# Editing a minibinder against the endoribonuclease YbeY

The target is YbeY from Chloroflexota, a member of a bacterial endoribonuclease family involved in ribosomal RNA maturation. The site takes in exposed strand edges, a glutamate-rich loop and parts of nearby helices. A 91-residue minibinder meets it with its second helix, third strand and C-terminal tail.

Target sequence: MKTSRRHKGSLLQRRNTAVFIDPDITIIDKLITEEWLCQITDAALNCLGVTDNKSIEIAITDDQKMTDLNLRHLGIDSTTDVLSFSNTHSPNKKNAASEEEEEGMLMSVFIGEVVISNEQAERQADEKGISCMQEIAFLLAHGILHLLGWDHETEDERIEMENLHRKTLCAMLGESSIQIDVNYLA

Starting binder: SPDEEFLRDILRRLEAVAKSTSDLEEIQDAFREGFREAKERFKDAGEFEEEIKLTKTIILPDGWIRIEIVLDKKGKVYFIVQFHFEPKPRH

Predicted complex (target, then binder):
Amino acid sequence: MKTSRRHKGSLLQRRNTAVFIDPDITIIDKLITEEWLCQITDAALNCLGVTDNKSIEIAITDDQKMTDLNLRHLGIDSTTDVLSFSNTHSPNKKNAASEEEEEGMLMSVFIGEVVISNEQAERQADEKGISCMQEIAFLLAHGILHLLGWDHETEDERIEMENLHRKTLCAMLGESSIQIDVNYLA
Amino acid sequence: SPDEEFLRDILRRLEAVAKSTSDLEEIQDAFREGFREAKERFKDAGEFEEEIKLTKTIILPDGWIRIEIVLDKKGKVYFIVQFHFEPKPRH
């Protein structure tokens, strides 16, 4: 597999977003590539103020593998559209970016993984009347926000997270983000 | 060489700290101190015939840390450190 790109030969390496597209699935929209997923993920993280010393992994897979993950980790025997897996050292939403290192030192921290079901994304895109690229970006932004510690259990949290989600989508997609409705209550 | 052994000693001490605590800030601070110690040792060194590069992956119960220590031919020190801990679901 491959996380196709990566850094150059620099000693002080920038953020390394790793993308895995499950080889067992077929993605209909050929514009959804590992390179594109890296690009929009980096845009989202930059927009959210996450410094380039934090790294994440993105996985695109199918309903069956998503059901397996959901059952194994949450005890829910059904598929879902996106799951986020963070570690105990993931930054809090207010502390996502704050440290600079001395010249000559780079410390990067893997903060987690976002997993998306392509099949579920395709169905949701059709239901919403948007492209699969738009729905993948929607789910990815949502998963990144959860990975960074945002949640929407209270009205104040929901409003804040919805606003960040819209801002993040704009950074990822530019004008085509306008077509995407961000409303967690619907 | 004595220079390489100095850097390996720093690496051993950093590994010991990494295995003695689960507090990432404490580990990061130790790595910063080790980096400063290496910079001080080589700050007035002349040029070297060959670079020294040490790489180690420190295995932890909940993940791993990869560190690369480089002393280049001009006496500049670099630490490149990656912290990778096992994720848990967030929902």
């Amino acid at each position: 597999m491959k996380t196709s790109r990566r850094h150059k030969g620099s000693l002080l390496q920038r953020r390394n977003t790793a993308v895995f597209i499950d080889p067992d699935i077929t993605i209909i929209d050929k514009l959804i590539t590992e390179e594109w997923l890296c690009q929009i993920t980096d845009a989202a993280l930059n927009c959210l103020g996450v410094t380039d010393n934090k790294s994440i992994e993105i996985a695109i897979t199918d309903d069956q593998k998503m059901t397996d993950l959901n059952l194994r980790h949450l005890g829910i025997d059904s598929t879902t559209d996106v799951l986020s897996f963070s570690n105990t050292h993931s930054p809090n939403k207010k502390n996502a970016a704050s440290e600079e290192e001395e010249e000559g030192m780079l410390m990067s921290v893997f903060i987690g993984e976002v997993v998306i079901s392509n099949e579920q994304a395709e169905r949701q895109a059709d239901e919403k009347g948007i492209s699969c690229m738009q729905e993948i970006a929607f789910l990815l932004a949502h998963g990144i926000l959860h990975l960074l510690g945002w949640d929407h259990e209270t009205e104040d949290e929901r409003i804040e997270m919805e606003n960040l989600h819209r801002k993040t989508l704009c950074a990822m997609l530019g004008e085509s983000s306008i077509q995407i409705d961000v409303n967690y209550l619907a | 060489s004595p220079d390489e052994e100095f850097l390996r000693d720093i690496l051993r001490r950093l590994e010991a700290v990494a295995k003695s605590t689960s507090d990432l800030e404490e580990i990061q601070d130790a790595f910063r101190e080790g980096f400063r110690e290496a910079k001080e040792r080589f700050k007035d060194a002349g040029e070297f015939e060959e670079e020294i590069k040490l790489t180690k992956t420190i295995i932890l119960p909940d993940g791993w840390i990869r560190i690369e220590i480089v002393l280049d031919k001009k006496g500049k020190v670099y630490f490149i450190v990656q912290f990778h801990f096992e994720p848990k679901p967030r929902h």

All structures and binding effects described here are computed, and none was measured in an experiment. Each step edits the current lead, initially the starting binder, and is compared with it. Only edits that improve predicted binding are carried forward.

## The strand pairing and the helix beside it

Step 1 is H84R, on the binder's strand, where the histidine rests against target F110. Predicted binding is unchanged. The arginine keeps that contact and forms a salt bridge with target E57, but the binder's tail loses some packing, which may offset the gain.

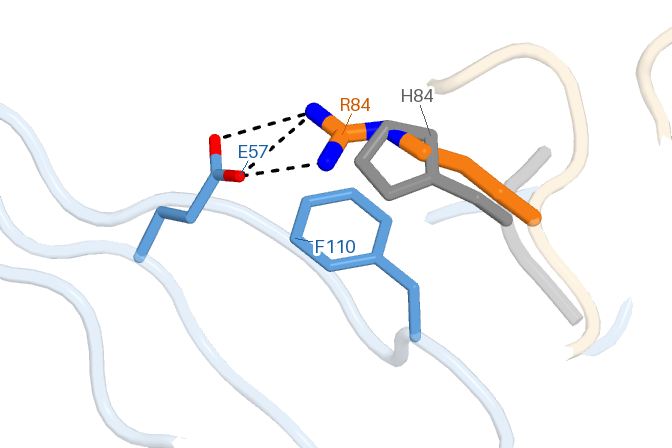
H84R beside target E57 and F110, with the old side chain in gray, the new one in orange and target residues in blue. Throughout, dashed lines are the polar contacts of just the one model drawn; the text counts only contacts that most of the models share.

Step 2 makes I80W on the same strand, replacing an isoleucine that touches target L11. The edit leaves predicted binding about where it was. Tryptophan lies against target L106 instead, apparently exchanging one hydrophobic contact for another.

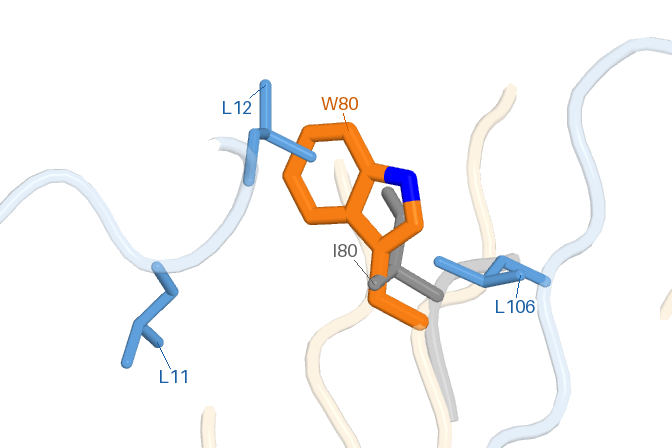
I80W with target L11, L12 and L106.

Step 3 combines R32W and V81L. On the binder's helix, R32 forms salt bridges with target E99 and E101 and packs against M105 and M107. Binder V81 also touches M107, while its backbone pairs with target L106 and S108. Predicted binding is greatly reduced, and the complex cannot be modelled reliably. Lost charge pairing or crowding around M107 could be responsible, but the edits cannot be separated.

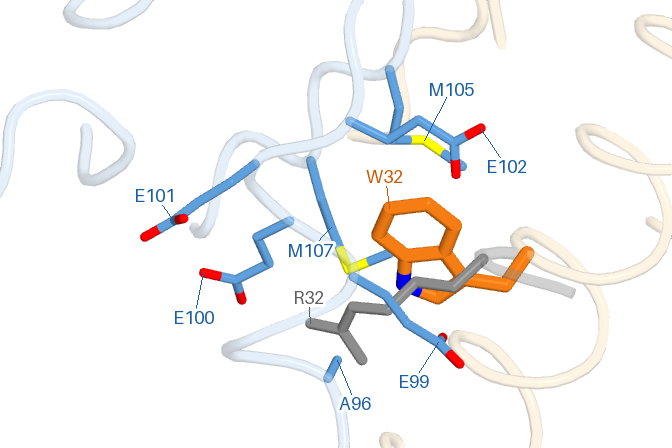
R32W near target E99, E101, M105 and M107.

## The helix face, the strand and the start of the tail

Step 4 pairs F35Y with P89L. The helix residue F35 lies against target E102, G104 and M105, and the tail's P89 against target H73, L74 and F85. Predicted binding improves, making this the current lead. Both positions keep their partners, while Y35 adds a hydrogen bond to the backbone of target G104 and L89 reaches target L83. Leucine may fill this largely hydrophobic patch better, though either edit could contribute.

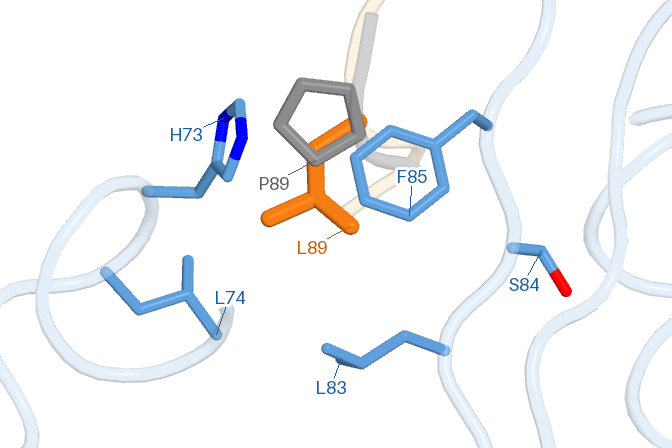
P89L among target H73, L74, L83 and F85.

Step 5 tries I80T. In the current lead's model, this isoleucine touches target S4. The result is reduced predicted binding. Threonine only grazes target L106. Since tryptophan was tolerated here, the position seems to prefer a sizeable hydrophobic side chain to a small polar one.

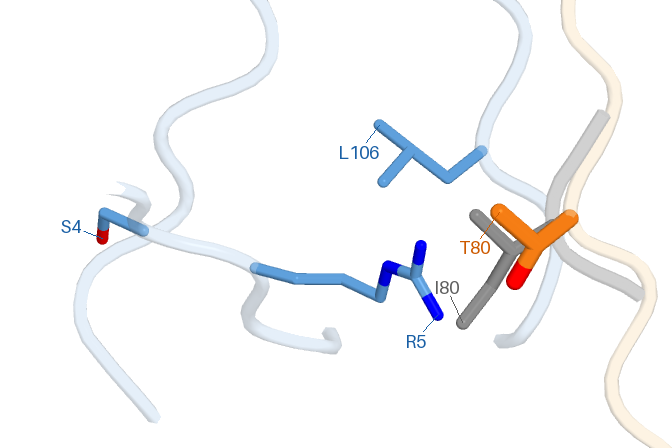
I80T with target S4, R5 and L106.

Step 6 introduces Y35H and H84Y. Binder Y35 has the contacts just described, and binder H84 now hydrogen-bonds to target E57 as well as touching F110. Predicted binding holds steady. H35 still packs against target G104 and M105, and Y84 against F110, but both hydrogen bonds disappear. Ring packing may matter more at these positions than polar contacts.

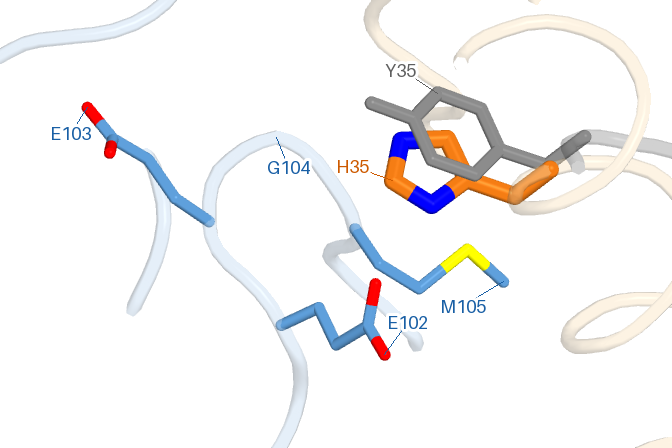
Y35H beside target E102, G104 and M105.

Step 7 makes F79I and F83W on the binder's strand. F79 packs against target M105 and pairs through its backbone with G104 and L106. F83 covers target M107 and V109 and pairs with S108 and F110. Predicted binding is sharply reduced, leaving no trustworthy model of the complex. A smaller, branched side chain at 79 or a larger ring at 83 may spoil the fit that supports the strand pairing.

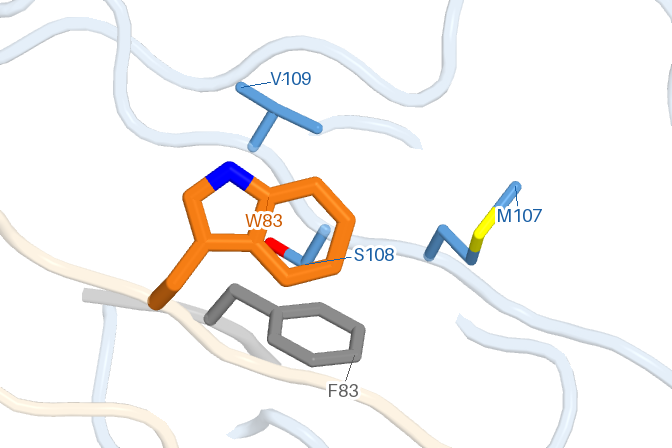
F83W near target M107, S108 and V109.

## Along the tail

Step 8 is R90V. The arginine touches target S84 and pairs with it through the backbone. With this edit predicted binding is improved, and the design becomes the current lead. Valine keeps the pairing and packs against target S84 and S86, while neighboring binder H91 gains hydrogen bonds to the S84 backbone and to target H146. A compact, strand-favoring residue probably helps the tail settle along this edge.

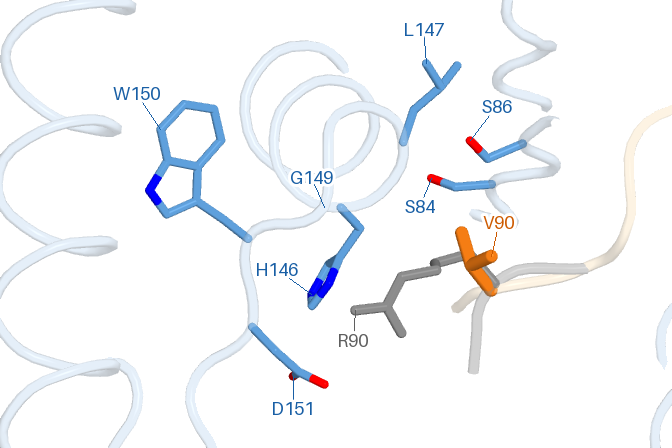
R90V with target S84, S86, H146 and L147.

Step 9 brings P87K and K88F. Binder P87 nestles among target F85, S86, F110 and G112, and binder K88 pairs with the S86 backbone. Predicted binding is reduced. K87 forms salt bridges with target E57 and E113, and F88 keeps the pairing while touching target S86, N87 and T88. Losing the proline's rigidity and much of its packing may outweigh these additions, although K88F could also be costly.

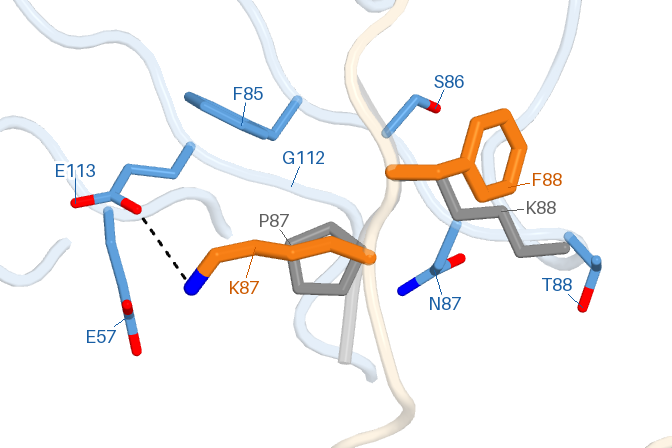
P87K and K88F with target E57, F85, S86, N87, T88 and E113.

## The two ends of the interface

Step 10 applies Y35F, restoring the binder's original residue. The tyrosine packs against target E102, G104 and M105, though its hydrogen bond is absent from the current lead's model. Predicted binding shows no clear change. Phenylalanine touches the same residues, so the hydroxyl looks dispensable. This points to P89L as the likelier source of the gain in step 4.

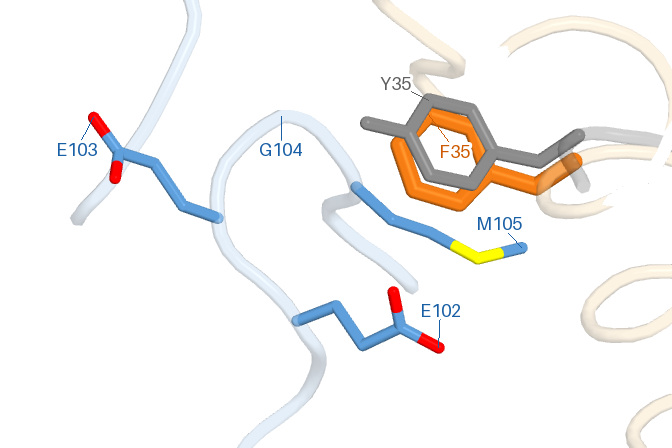
Y35F beside target E102, G104 and M105.

Step 11 combines Y78N and V90T. On the binder's strand, Y78 rests on target G104, while V90 pairs with target S84 and touches S84 and S86. Together the edits reduce predicted binding. N78 hardly reaches G104, and T90 keeps the pairing and adds a hydrogen bond to the S84 backbone. The lost ring is a plausible cause, but the added polarity at 90 may also count.

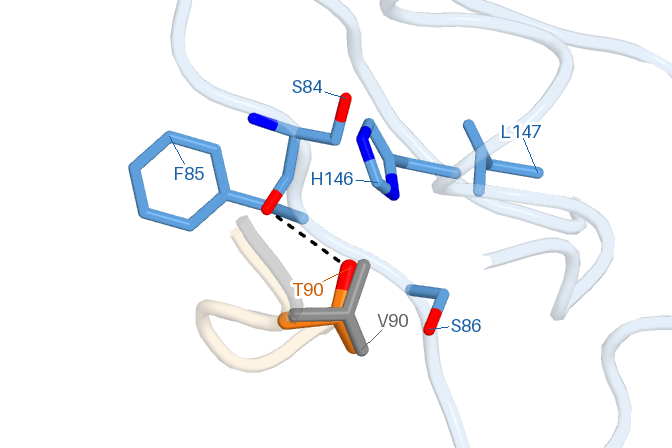
V90T with target S84, F85 and S86.

Step 12 makes Y78F and H91Q. Binder Y78 again starts on target G104, and the terminal H91 pairs with target S84 and hydrogen-bonds to H142 and H146. Improved predicted binding makes this the current lead. F78 touches target L11 as well as G104, whereas Q91 only brushes its surroundings. A more hydrophobic ring may suit L11, but the contacts do not explain why giving up the histidine's bonds is tolerated, and neither edit is tested alone.

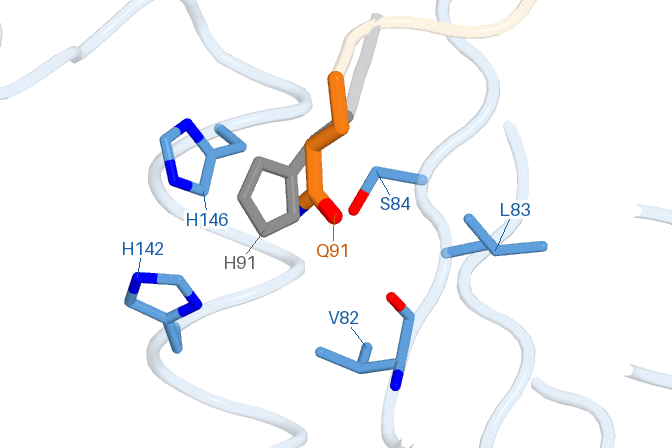
H91Q near target S84, H142 and H146.

Step 13 tries R36M and V90I. On the binder's helix, R36 forms a salt bridge with target E102, and V90 now packs against target S84, S86 and H146. Predicted binding comes out reduced. Methionine touches E102 without pairing with its charge, the salt bridges of binder R32 and K39 vanish, and I90 shifts its packing to target S86 and L147. Weaker attraction to the acidic loop or a poorer fit at 90 could each explain this.

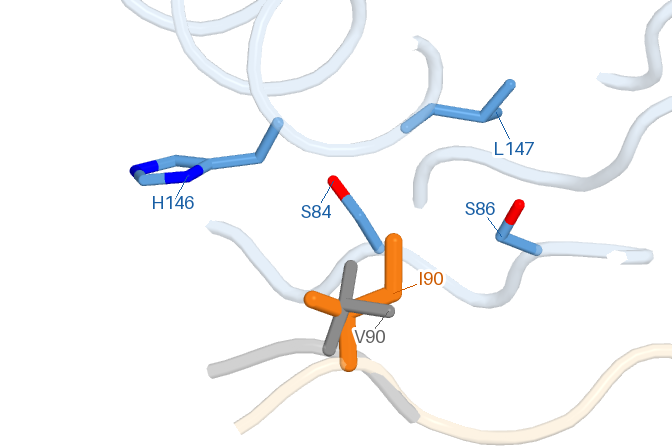
V90I with target S84, S86, H146 and L147.

Step 14 pairs F78A with P87E. Binder F78 covers target L11 and G104, and binder P87 contacts target F85, S86, N87, F110 and G112. There is a large reduction in predicted binding. Alanine scarcely meets G104, and glutamate keeps only the F85 contact while sitting close to target E113. Lost packing at both positions and repulsion between like charges probably add up.

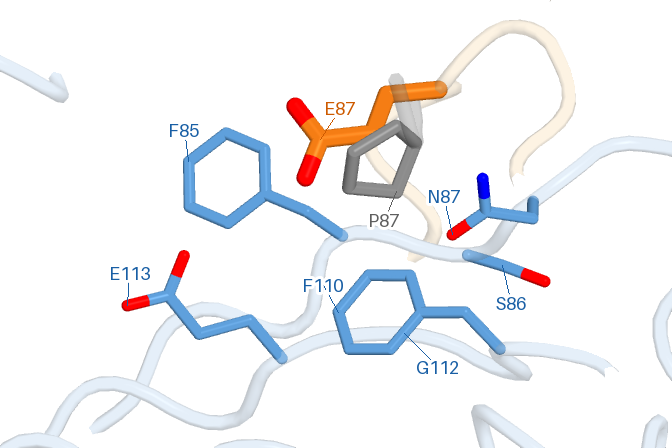
P87E near target F85, F110, G112 and E113.

Step 15 is L24F, on the binder's helix, where the leucine just skims target V109. Predicted binding stays about the same. Phenylalanine packs against V109, apparently for little benefit. The salt bridges of binder R32 and K39 drop out, but these come and go between models without tracking the outcome.

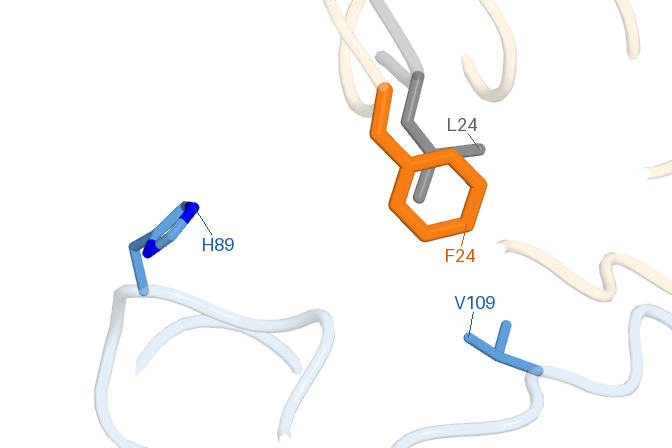
L24F with target H89 and V109.

## What this target wants from a binder

The best design comes from step 12 and carries F35Y, Y78F, P89L, R90V and H91Q. Its predicted binding is greatly improved over the start, and its interface is modelled with confidence.

Final binder: SPDEEFLRDILRRLEAVAKSTSDLEEIQDAFREGYREAKERFKDAGEFEEEIKLTKTIILPDGWIRIEIVLDKKGKVFFIVQFHFEPKLVQ

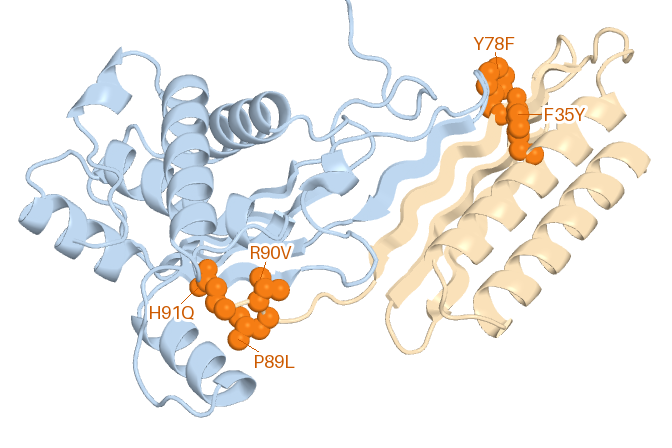
The final complex, with the target in pale blue, the binder in pale orange and side chains that differ from the start as orange spheres.

The predictions favor a binder strand that pairs with target residues 104 to 110, with F79, V81 and F83 packed over the target's M105, M107 and V109. They also favor an aromatic ring at binder position 78 and a sizeable hydrophobic residue at 80. On the helix, they support keeping a ring at 35 and the positive R32, R36 and K39 facing the acidic loop.

In the binder's tail, the predictions favor proline at 87, leucine at 89 against the target's H73, L74, L83 and F85, and compact valine at 90 beside target S84. Binder positions 24 and 84 appear more permissive, and histidine is not required at 91.

The changes to avoid are shrinking binder residues 78 or 80, reshaping the side chains over the target's methionines, removing positive charge from the helix and replacing P87, especially with an acid. Most of these cautions rest on paired edits, so individual blame is uncertain. In these predictions, an extra salt bridge or hydrogen bond is not enough by itself to make a better design.